Nanobody mutants against a Bacteroidota rhodanese-like domain: what each change did at the interface

The target is a rhodanese-like domain-containing protein from Bacteroidota.

Target sequence: MITEESLRQFGVLIHEVRNVSSDEALALLSDGAVILDVRPLFESEYRRFDVKDVIYAPAEGYEYWVKNLPFDRCLIVADASGLKSRTIASRLLADGFRMVVNLSGGLVDWERRGAPVIVDKSKQLMGSCLCQLKPFYYKKRRE

Starting nanobody (VHH), numbered sequentially along the chain: QVQLQESGGGLVQAGGSLRLSCAASGNSFVLNVAGWYRQAPGKEREFVAAILVRDIKPYADSVKGRFTISRDNAKNTVYLQMNSLKPEDTAVYYCASLKYDYWGQGTQVTVSS

Co-folded model of the target and the binder:
């Protein structure tokens, strides 16, 4: 069972928010942590963490979902890059949650390091800018 | 030194209700982030409910809809209203000041079938 004390042995504190790697996050998940994915739902519908326990909680809905978060589980706050998720993690800590960490590098680093991801290419957004909303569909399979 | 004192425990029939109180002596701000935990014989202590800075009130799944946590800052007291009690709610209930890691001595709740 994850405790505040055991959690201090993971990751690195940055501006009073603990940041963990994908490997550390996987270890925490095996011990009962849950990912709090704060990306917009259209992103998580397309590409998401392939782990058992994920709460989908878009950042803009904070006041709705914060009331229903598990208090006795470690929350691994995550987004695409680890930046907005760190802000949300800080907000949760200020509100009195005790076992909160940020996923360093977000889903991007998670996937780069080989951690499991689910991709549903049928949900890929069409048309992209520098923010890369362009479809990545290279070849269509008939099967 | 701050002391936390639980009260309101006892024996109750299944389906009944109890209200636990946790009073803090001294500094009224020690219950700004407060919680209730319980421990049944032979089990690990488990979270029941908390009341946080902006009155955010997380509950354990096993008690949602049946238990209500509240706070009276003027009386420096936190309450746990327990309704629809079940035999599995039988435990020693502990109040905690979570910001300062202060704990009460516990109050026994026994729910008979």
């Amino acid at each position: 069972m994850i405790t505040e004390e055991s959690l201090r042995q993971f990751g690195v504190l940055i501006h009073e928010v603990r940041n963990v790697s994908s490997d550390e996050a996987l270890a925490l998940l095996s011990d009962g942590a849950v990912i709090l994915d704060v990306r917009p739902l259209f992103e998580s519908e397309y590409r998401r963490f392939d782990v058992k326990d994920v709460i989908y909680a878009p950042a803009e809905g904070y006041e709705y979902w914060v009331k229903n978060l598990p208090f006795d589980r470690c929350l691994i706050v995550a987004d695409a890059s680890g930046l907005k998720s760190r802000t949300i993690a800080s907000r949760l800590l200020a509100d009195g949650f005790r076992m909160v960490v940020n996923l360093s590098g977000g889903l991007v680093d998670w996937e780069r390091r080989g951690a499991p991801v689910i991709v549903d290419k049928s949900k890929q957004l069409m048309g992209s800018c520098l923010c890369q909303l362009k479809p990545f569909y290279y070849k269509k399979r008939r099967e | 030194q701050v002391q936390l004192q639980e009260s309101g425990g006892g024996l109750v029939q299944a389906g009944g209700s109890l209200r636990l109180s946790c009073a803090a002596s001294g500094n009224s701000f020690v219950l700004n982030v407060a919680g209730w935990y319980r421990q049944a014989p032979g089990k690990e202590r488990e979270f029941v409910a908390a009341i946080l800075v902006r009155d955010i009130k997380p509950y354990a799944d096993s008690v949602k809809g049946r238990f209500t946590i509240s706070r009276d800052n003027a009386k420096n007291t936190v309450y746990l209203q327990m309704n629809s009690l079940k035999p599995e709610d039988t435990a020693v209930y502990y109040c905690a000041s979570l910001k300062y890691d202060y704990w009460g001595q516990g109050t026994q709740v026994t729910v008979s079938s």

Every structure and every binding effect described here was computed; none was measured.

1. The first mutant carried two mutations, leucine 52 to tyrosine in CDR2 and leucine 98 to tyrosine in CDR3. In the starting design, which served as the first reference, Leu52 packed against the target's Phe71, Asp95, Gly96 and Phe97, and Leu98 lay against Phe71 and Arg98. The double mutant was much less likely to bind, by the model, so the reference stayed. No trustworthy binding pose came out, so there are no new contacts to read. Tyrosine is bulkier than leucine and carries a polar hydroxyl, which may suit these nonpolar contacts poorly, but the two positions can't be separated here.

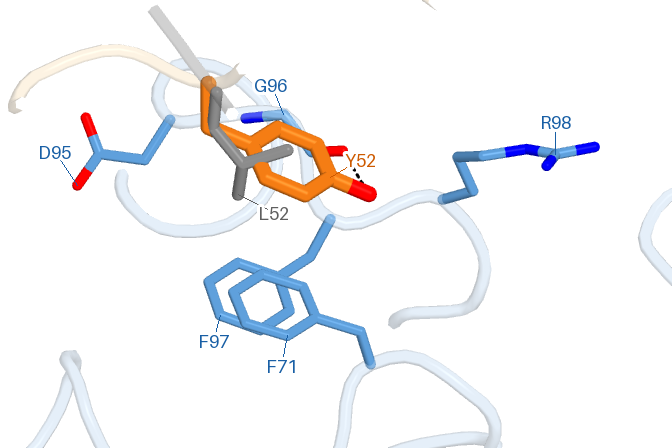
Leucine 52 to tyrosine, with the old side chain in gray, the new one in orange and the target's Phe71, Asp95, Gly96, Phe97 and Arg98 in blue. In every panel, a dashed line is a polar contact in that particular model; a bond that most other predictions lack is treated as absent in the text.

2. This mutant combined arginine 54 to proline and isoleucine 56 to leucine, both in CDR2, with aspartate 101 to asparagine in CDR3. Arg54 formed salt bridges with the target's Glu63 and Asp95, Ile56 packed on Val66 and Asp95, and Asp101 had no lasting contact. Predicted binding was greatly reduced, and the reference was kept. The model gave no reliable pose for the mutant. Losing the positive charge opposite two acids is a likely contributor, though three mutations arrived together.

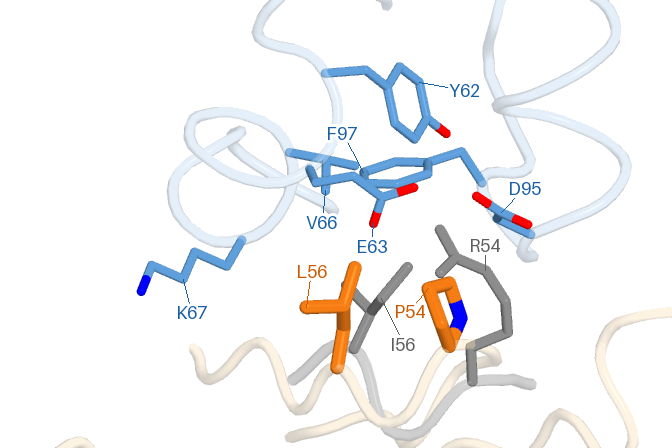
Arginine 54 to proline and isoleucine 56 to leucine, near the target's Tyr62, Glu63, Val66, Lys67, Asp95 and Phe97.

3. Here alanine 50 became valine and proline 58 became leucine, both in CDR2. Each old residue touched only the target's Phe71. The mutant was predicted to bind far better and became the new reference, carrying Val50 and Leu58. Val50 still met Phe71, while Leu58 reached Lys67 and Phe97 as well as Phe71, and the unchanged Ile56 now also packed on Lys67. Leucine's longer nonpolar side chain probably covers more of this surface than proline did, but the pair was not split.

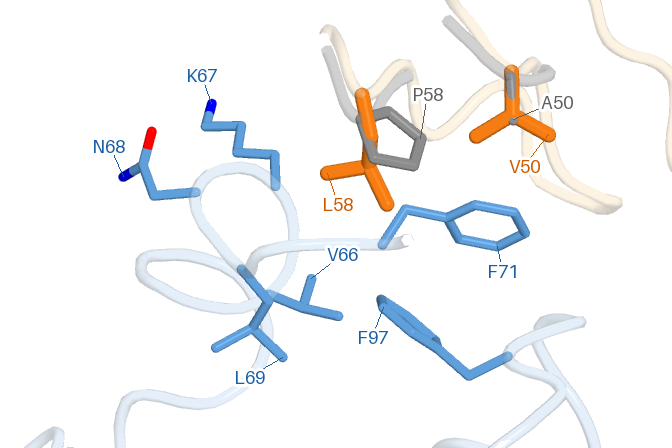
Alanine 50 to valine and proline 58 to leucine, near the target's Val66, Lys67, Asn68, Leu69, Phe71 and Phe97.

4. Next came a single mutation, leucine 52 to isoleucine. Leu52 packed on the target's Phe71, Asp95, Gly96 and Phe97. The mutant was expected to be a much weaker binder, and the reference did not change. Ile52 kept all four neighbors, and Val53 gained packing and a backbone-to-backbone hydrogen bond with Asp95, while Ile56 lost its contact with Val66. That one loss hardly accounts for so large a drop, so the contacts leave this result mostly unexplained.

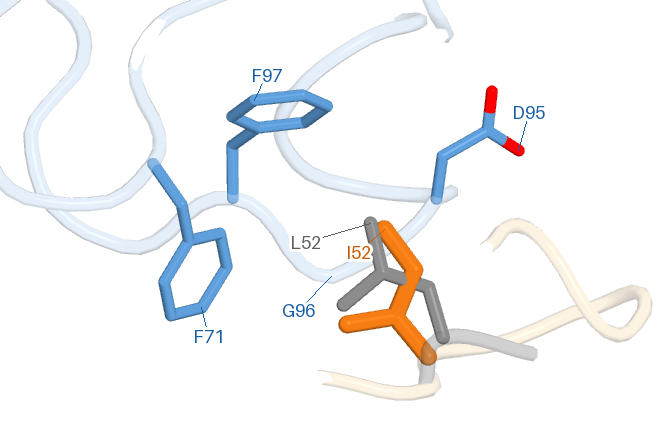
Leucine 52 to isoleucine, near the target's Phe71, Asp95, Gly96 and Phe97.

5. Isoleucine 56 was changed to valine. In the reference, Ile56 packed on the target's Val66, Lys67 and Asp95. By the model, this mutant was much less likely to bind, so Ile56 stayed. Val56 touched only Lys67. Valine is one carbon shorter, and that missing carbon plausibly explains the lost reach to Val66 and Asp95.

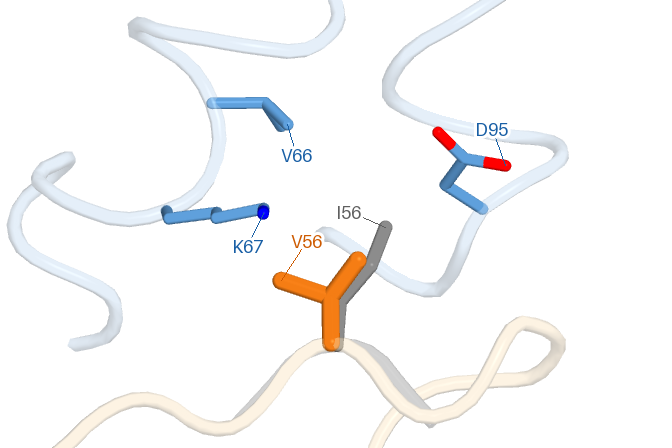
Isoleucine 56 to valine, near the target's Val66, Lys67 and Asp95.

6. Three mutations were combined: arginine 54 to tyrosine, isoleucine 56 to leucine and leucine 98 to serine. Arg54 held its salt bridges to the target's Glu63 and Asp95, Ile56 packed on Val66, Lys67 and Asp95, and Leu98 on Phe71 and Arg98. Predicted binding fell sharply, and the reference stood. Again no dependable pose emerged. Tyrosine cannot replace arginine's positive charge, and serine offers little nonpolar surface; either loss could matter, and this mutant can't rank them.

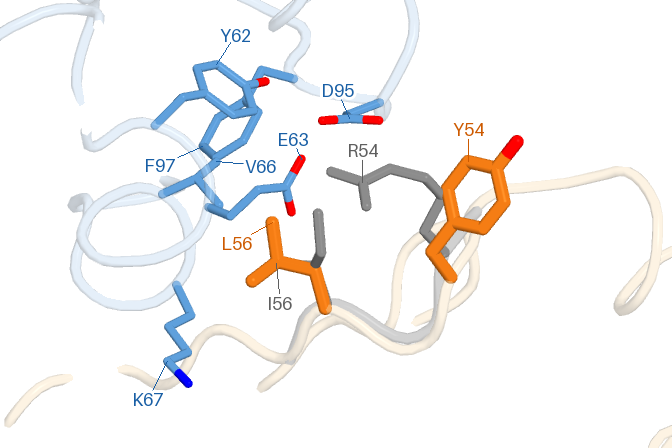
Arginine 54 to tyrosine and isoleucine 56 to leucine, laid onto the earlier design's pose near the target's Tyr62, Glu63, Val66, Lys67, Asp95 and Phe97.

7. Leucine 58 was changed to asparagine. Leu58 packed on the target's Lys67, Phe71 and Phe97. The mutant was predicted to bind worse, and Leu58 was retained. The Asn58 side chain hydrogen-bonded to the backbone of Leu69 and still touched Phe71, but contact with Lys67 and Phe97 was gone. Val53 also gained its backbone hydrogen bond and packing with Asp95. The new polar contacts apparently did not repay the lost nonpolar packing.

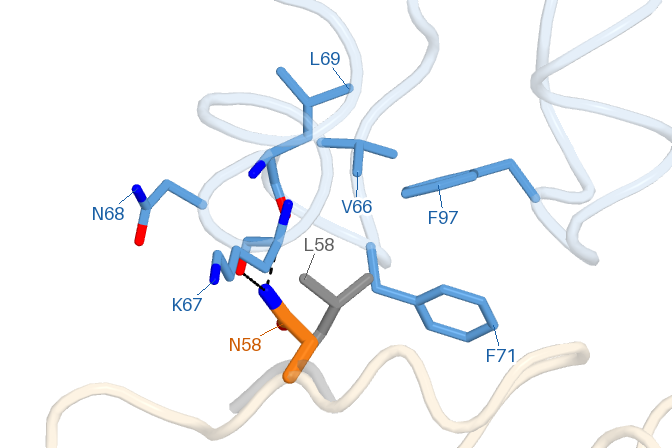
Leucine 58 to asparagine, near the target's Val66, Lys67, Asn68, Leu69, Phe71 and Phe97.

8. Leucine 98 was changed to aspartate. Leu98 packed on the target's Phe71 and Arg98. Predicted binding was reduced, leaving the reference in place. Asp98 made only a marginal contact with Arg98 and none with Phe71, although Val53 again gained its contacts with Asp95. An acid near an arginine might look attractive, but losing the nonpolar contact with Phe71 probably cost more.

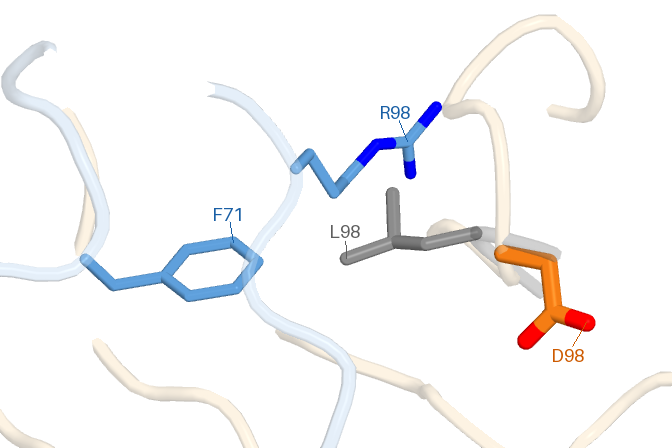
Leucine 98 to aspartate, near the target's Phe71 and Arg98.

9. This mutant had valine 50 to alanine and leucine 58 to alanine. Val50 packed on the target's Phe71, and Leu58 on Lys67, Phe71 and Phe97. It was expected to be a weaker binder, so both old residues were kept. Ala50 and Ala58 each touched only Phe71, and Ile56 let go of Lys67, while Val53 gained its backbone bond and packing with Asp95. The small alanine at 58 likely leaves nonpolar surface uncovered; what the change at 50 did is not isolated.

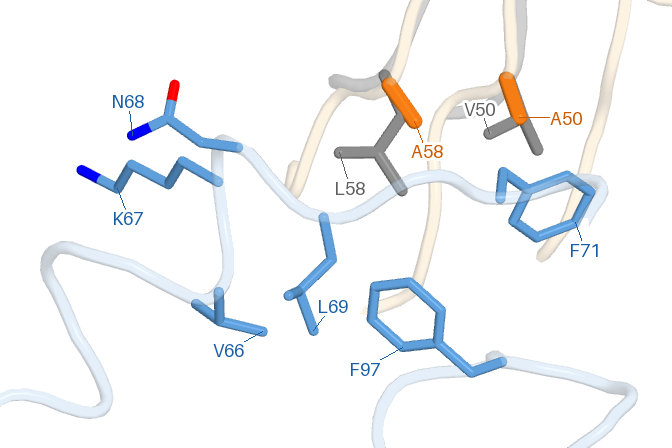
Valine 50 to alanine and leucine 58 to alanine, near the target's Val66, Lys67, Asn68, Leu69, Phe71 and Phe97.

10. Phenylalanine 29 in CDR1 became serine, together with valine 50 to alanine and leucine 52 to isoleucine. Phe29 had no steady target contact, Val50 packed on the target's Phe71, and Leu52 on Phe71, Asp95, Gly96 and Phe97. The model favored this mutant as the stronger binder, and it became the new reference, with Ser29, Ala50 and Ile52. Ala50 and Ile52 kept those contacts, Ser29 made none, and Val53 gained packing and a backbone hydrogen bond with Asp95. That gain had also appeared in weaker mutants, so it can't be the whole story. Isoleucine 52 may fit better beside the smaller Ala50, but the credit can't be divided.

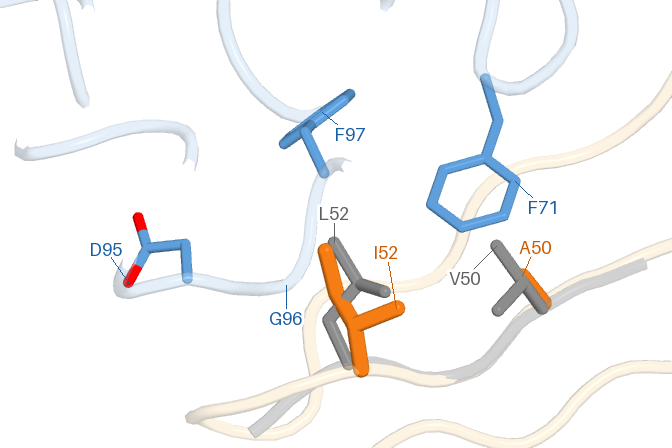
Valine 50 to alanine and leucine 52 to isoleucine, near the target's Phe71, Asp95, Gly96 and Phe97.

11. Leucine 58 became valine and leucine 98 became isoleucine. Leu58 packed on the target's Lys67, Phe71 and Phe97; Leu98 packed on Phe71 and Arg98, and its backbone hydrogen-bonded to Arg98. The mutant was less likely to bind, by the model, and the reference was unchanged. Val58 no longer reached Phe97, and Ile98 kept its packing but not the hydrogen bond. Valine's shorter side chain probably explains the lost reach, though both positions may have contributed to the result.

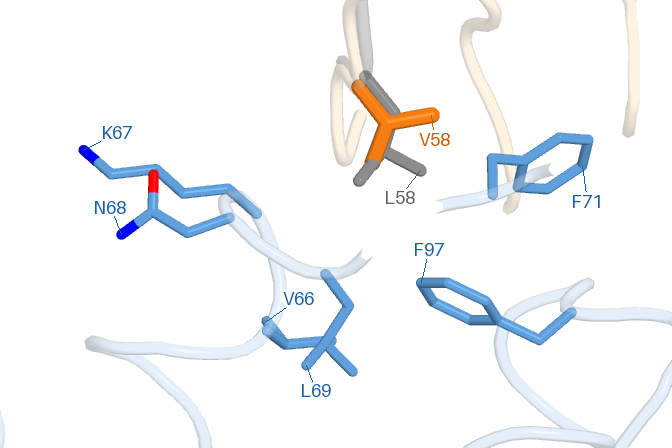
Leucine 58 to valine, near the target's Val66, Lys67, Asn68, Leu69, Phe71 and Phe97.

12. Leucine 31 in CDR1 was changed to phenylalanine. Leu31 had no steady contact with the target. Predicted binding was improved, and Phe31 entered the new reference. Phe31 had no steady target contact either, so the interface does not explain the gain. An indirect effect within the nanobody is possible, but nothing here shows one.

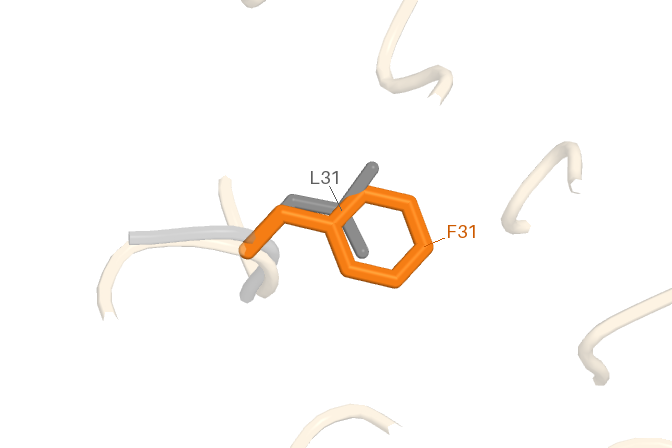
Leucine 31 to phenylalanine, with no target residue close enough to be drawn.

13. Lysine 57 in CDR2 was changed to arginine. Lys57 had only a slight contact with the target's Lys67. Predicted binding was essentially unchanged, and the reference kept Lys57. Arg57 touched Lys67 just as lightly. Swapping one positive side chain for another at the margin of the interface would be expected to matter little.

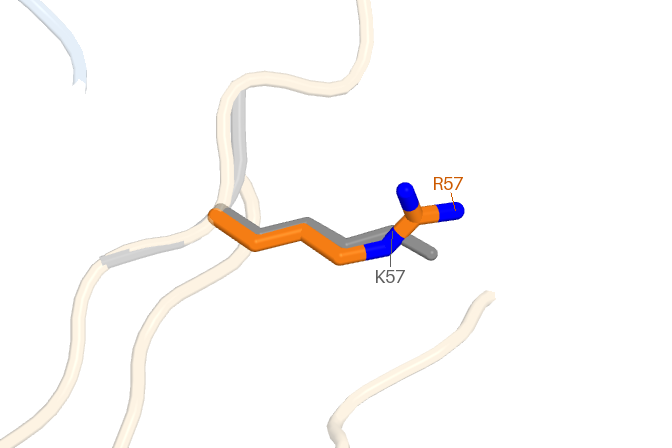
Lysine 57 to arginine, with no target residue close enough to be drawn.

14. Isoleucine 56 was changed to phenylalanine. Ile56 packed on the target's Val66, Lys67 and Asp95. The mutant was predicted to bind far worse, so isoleucine remained. Phe56 touched the same three residues, so the list of contacts does not reveal the problem. The larger aromatic ring may simply fit this spot badly.

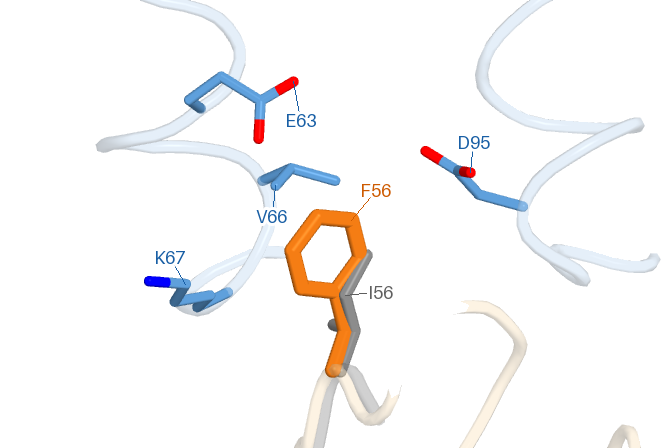
Isoleucine 56 to phenylalanine, near the target's Glu63, Val66, Lys67 and Asp95.

15. This mutant joined isoleucine 56 to leucine, leucine 58 to methionine and leucine 98 to valine. Ile56 packed on the target's Val66, Lys67 and Asp95, and Leu58 on Lys67, Phe71 and Phe97. Leu98 packed on Phe71 and Arg98 and made its backbone hydrogen bond to Arg98. It was expected to be a much weaker binder, and the reference held. The model found no pose it could support. All three replacements are nonpolar, so polarity is not the issue; side-chain shape may be, but no single position can be blamed.

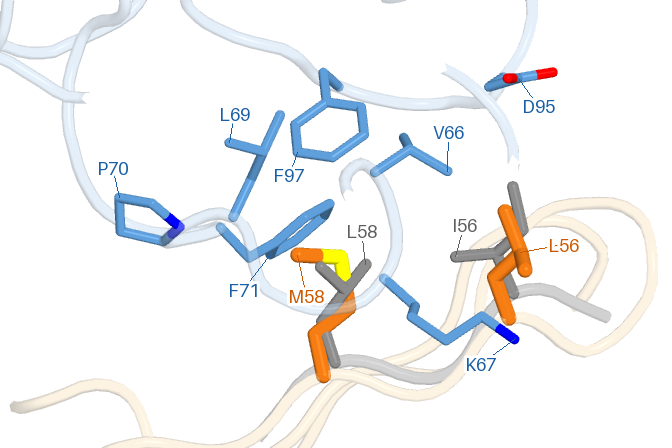
Isoleucine 56 to leucine and leucine 58 to methionine, near the target's Val66, Lys67, Leu69, Pro70, Phe71, Asp95 and Phe97.

16. Valine 53 became glutamate and isoleucine 56 became phenylalanine. Val53 packed on the target's Asp95 and shared a backbone-to-backbone hydrogen bond with it; Ile56 packed on Val66, Lys67 and Asp95. Predicted binding dropped heavily, and neither mutation was carried forward. Glu53 kept both contacts with Asp95, but Phe56 lost Lys67, Ile52 lost Gly96, and Arg54 came near the target's Arg91, a like charge. Leu58 gained packing on Leu69. Glutamate beside Asp95 probably adds repulsion, although phenylalanine 56 was already harmful alone.

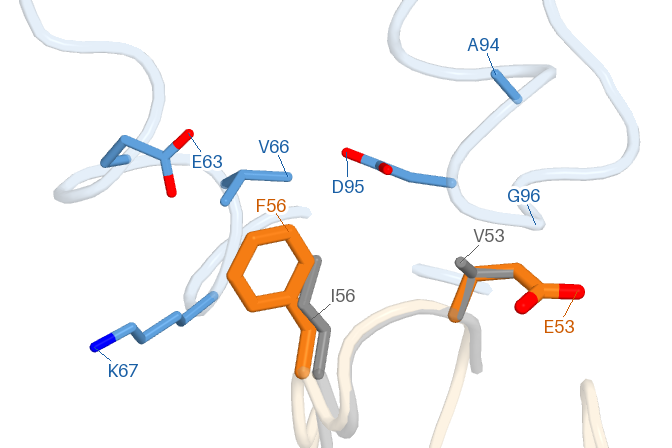
Valine 53 to glutamate and isoleucine 56 to phenylalanine, near the target's Glu63, Val66, Lys67, Ala94, Asp95 and Gly96.

17. Alanine 50 was changed to methionine. Ala50 packed on the target's Phe71. By the model, the mutant was much less likely to bind, and Ala50 stayed. No believable pose was produced. Methionine is much larger than alanine, and there may be too little room for it here.

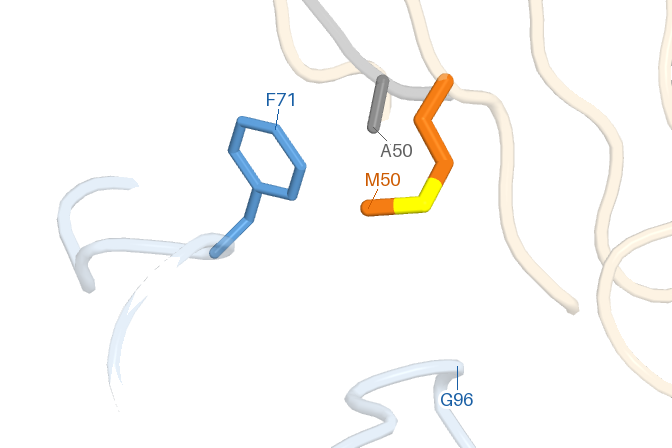
Alanine 50 to methionine, near the target's Phe71 and Gly96.

18. Isoleucine 52 became leucine and valine 53 became arginine. Ile52 packed on the target's Phe71, Asp95, Gly96 and Phe97, and Val53 packed on Asp95 with a backbone-to-backbone hydrogen bond. Predicted binding was about the same, and the reference kept Ile52 and Val53. Leu52 held all four contacts. Arg53 kept those with Asp95 and added a side-chain hydrogen bond to the backbone of Ala94, while Ile56 lost Lys67. The gain and the loss may roughly cancel.

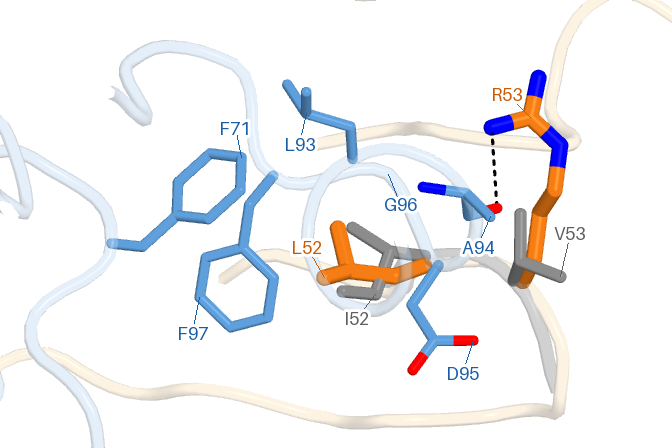
Isoleucine 52 to leucine and valine 53 to arginine, near the target's Phe71, Leu93, Ala94, Asp95, Gly96 and Phe97.

The best design overall was the reference set by leucine 31 to phenylalanine. It differs from the start by Ser29, Phe31, Ile52 and Leu58, and it was predicted to bind far better than the starting nanobody.

Final sequence: QVQLQESGGGLVQAGGSLRLSCAASGNSSVFNVAGWYRQAPGKEREFVAAIIVRDIKLYADSVKGRFTISRDNAKNTVYLQMNSLKPEDTAVYYCASLKYDYWGQGTQVTVSS

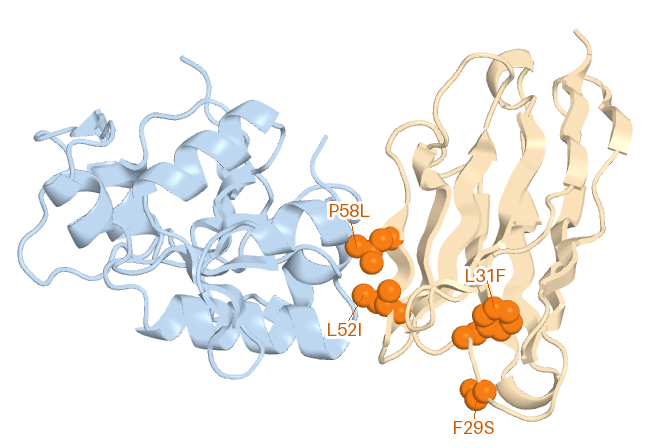
The whole final complex, with the target in pale blue, the nanobody in pale orange and the side chains that differ from the start as orange spheres.

What this target wants from a binder, according to the predictions, is a mostly nonpolar CDR2 surface centered on the target's Phe71, with a positive charge facing its acids. Position 58 favors leucine, which spans Lys67, Phe71 and Phe97; asparagine was worse alone, and alanine and valine were worse in company. Position 56 favors isoleucine: valine and phenylalanine each did much worse alone, and leucine appeared only in failing combinations.

Position 50 needs a small residue against Phe71. Alanine and valine both appeared in improved designs, but methionine was strongly disfavored. Position 52 needs a nonpolar side chain, and the choice between leucine and isoleucine seems to depend on its surroundings. Position 98 favors leucine against Phe71 and Arg98; aspartate was worse alone, while the other replacements were tested only alongside further mutations.

Keeping Arg54 opposite Glu63 and Asp95 makes chemical sense, though its replacements were never tested singly. At position 53, valine served well and arginine looked tolerable, whereas glutamate beside Asp95 is best avoided. Changes away from the contacts can matter too, as Phe31 suggests, but here the predictions offer a result without a reason.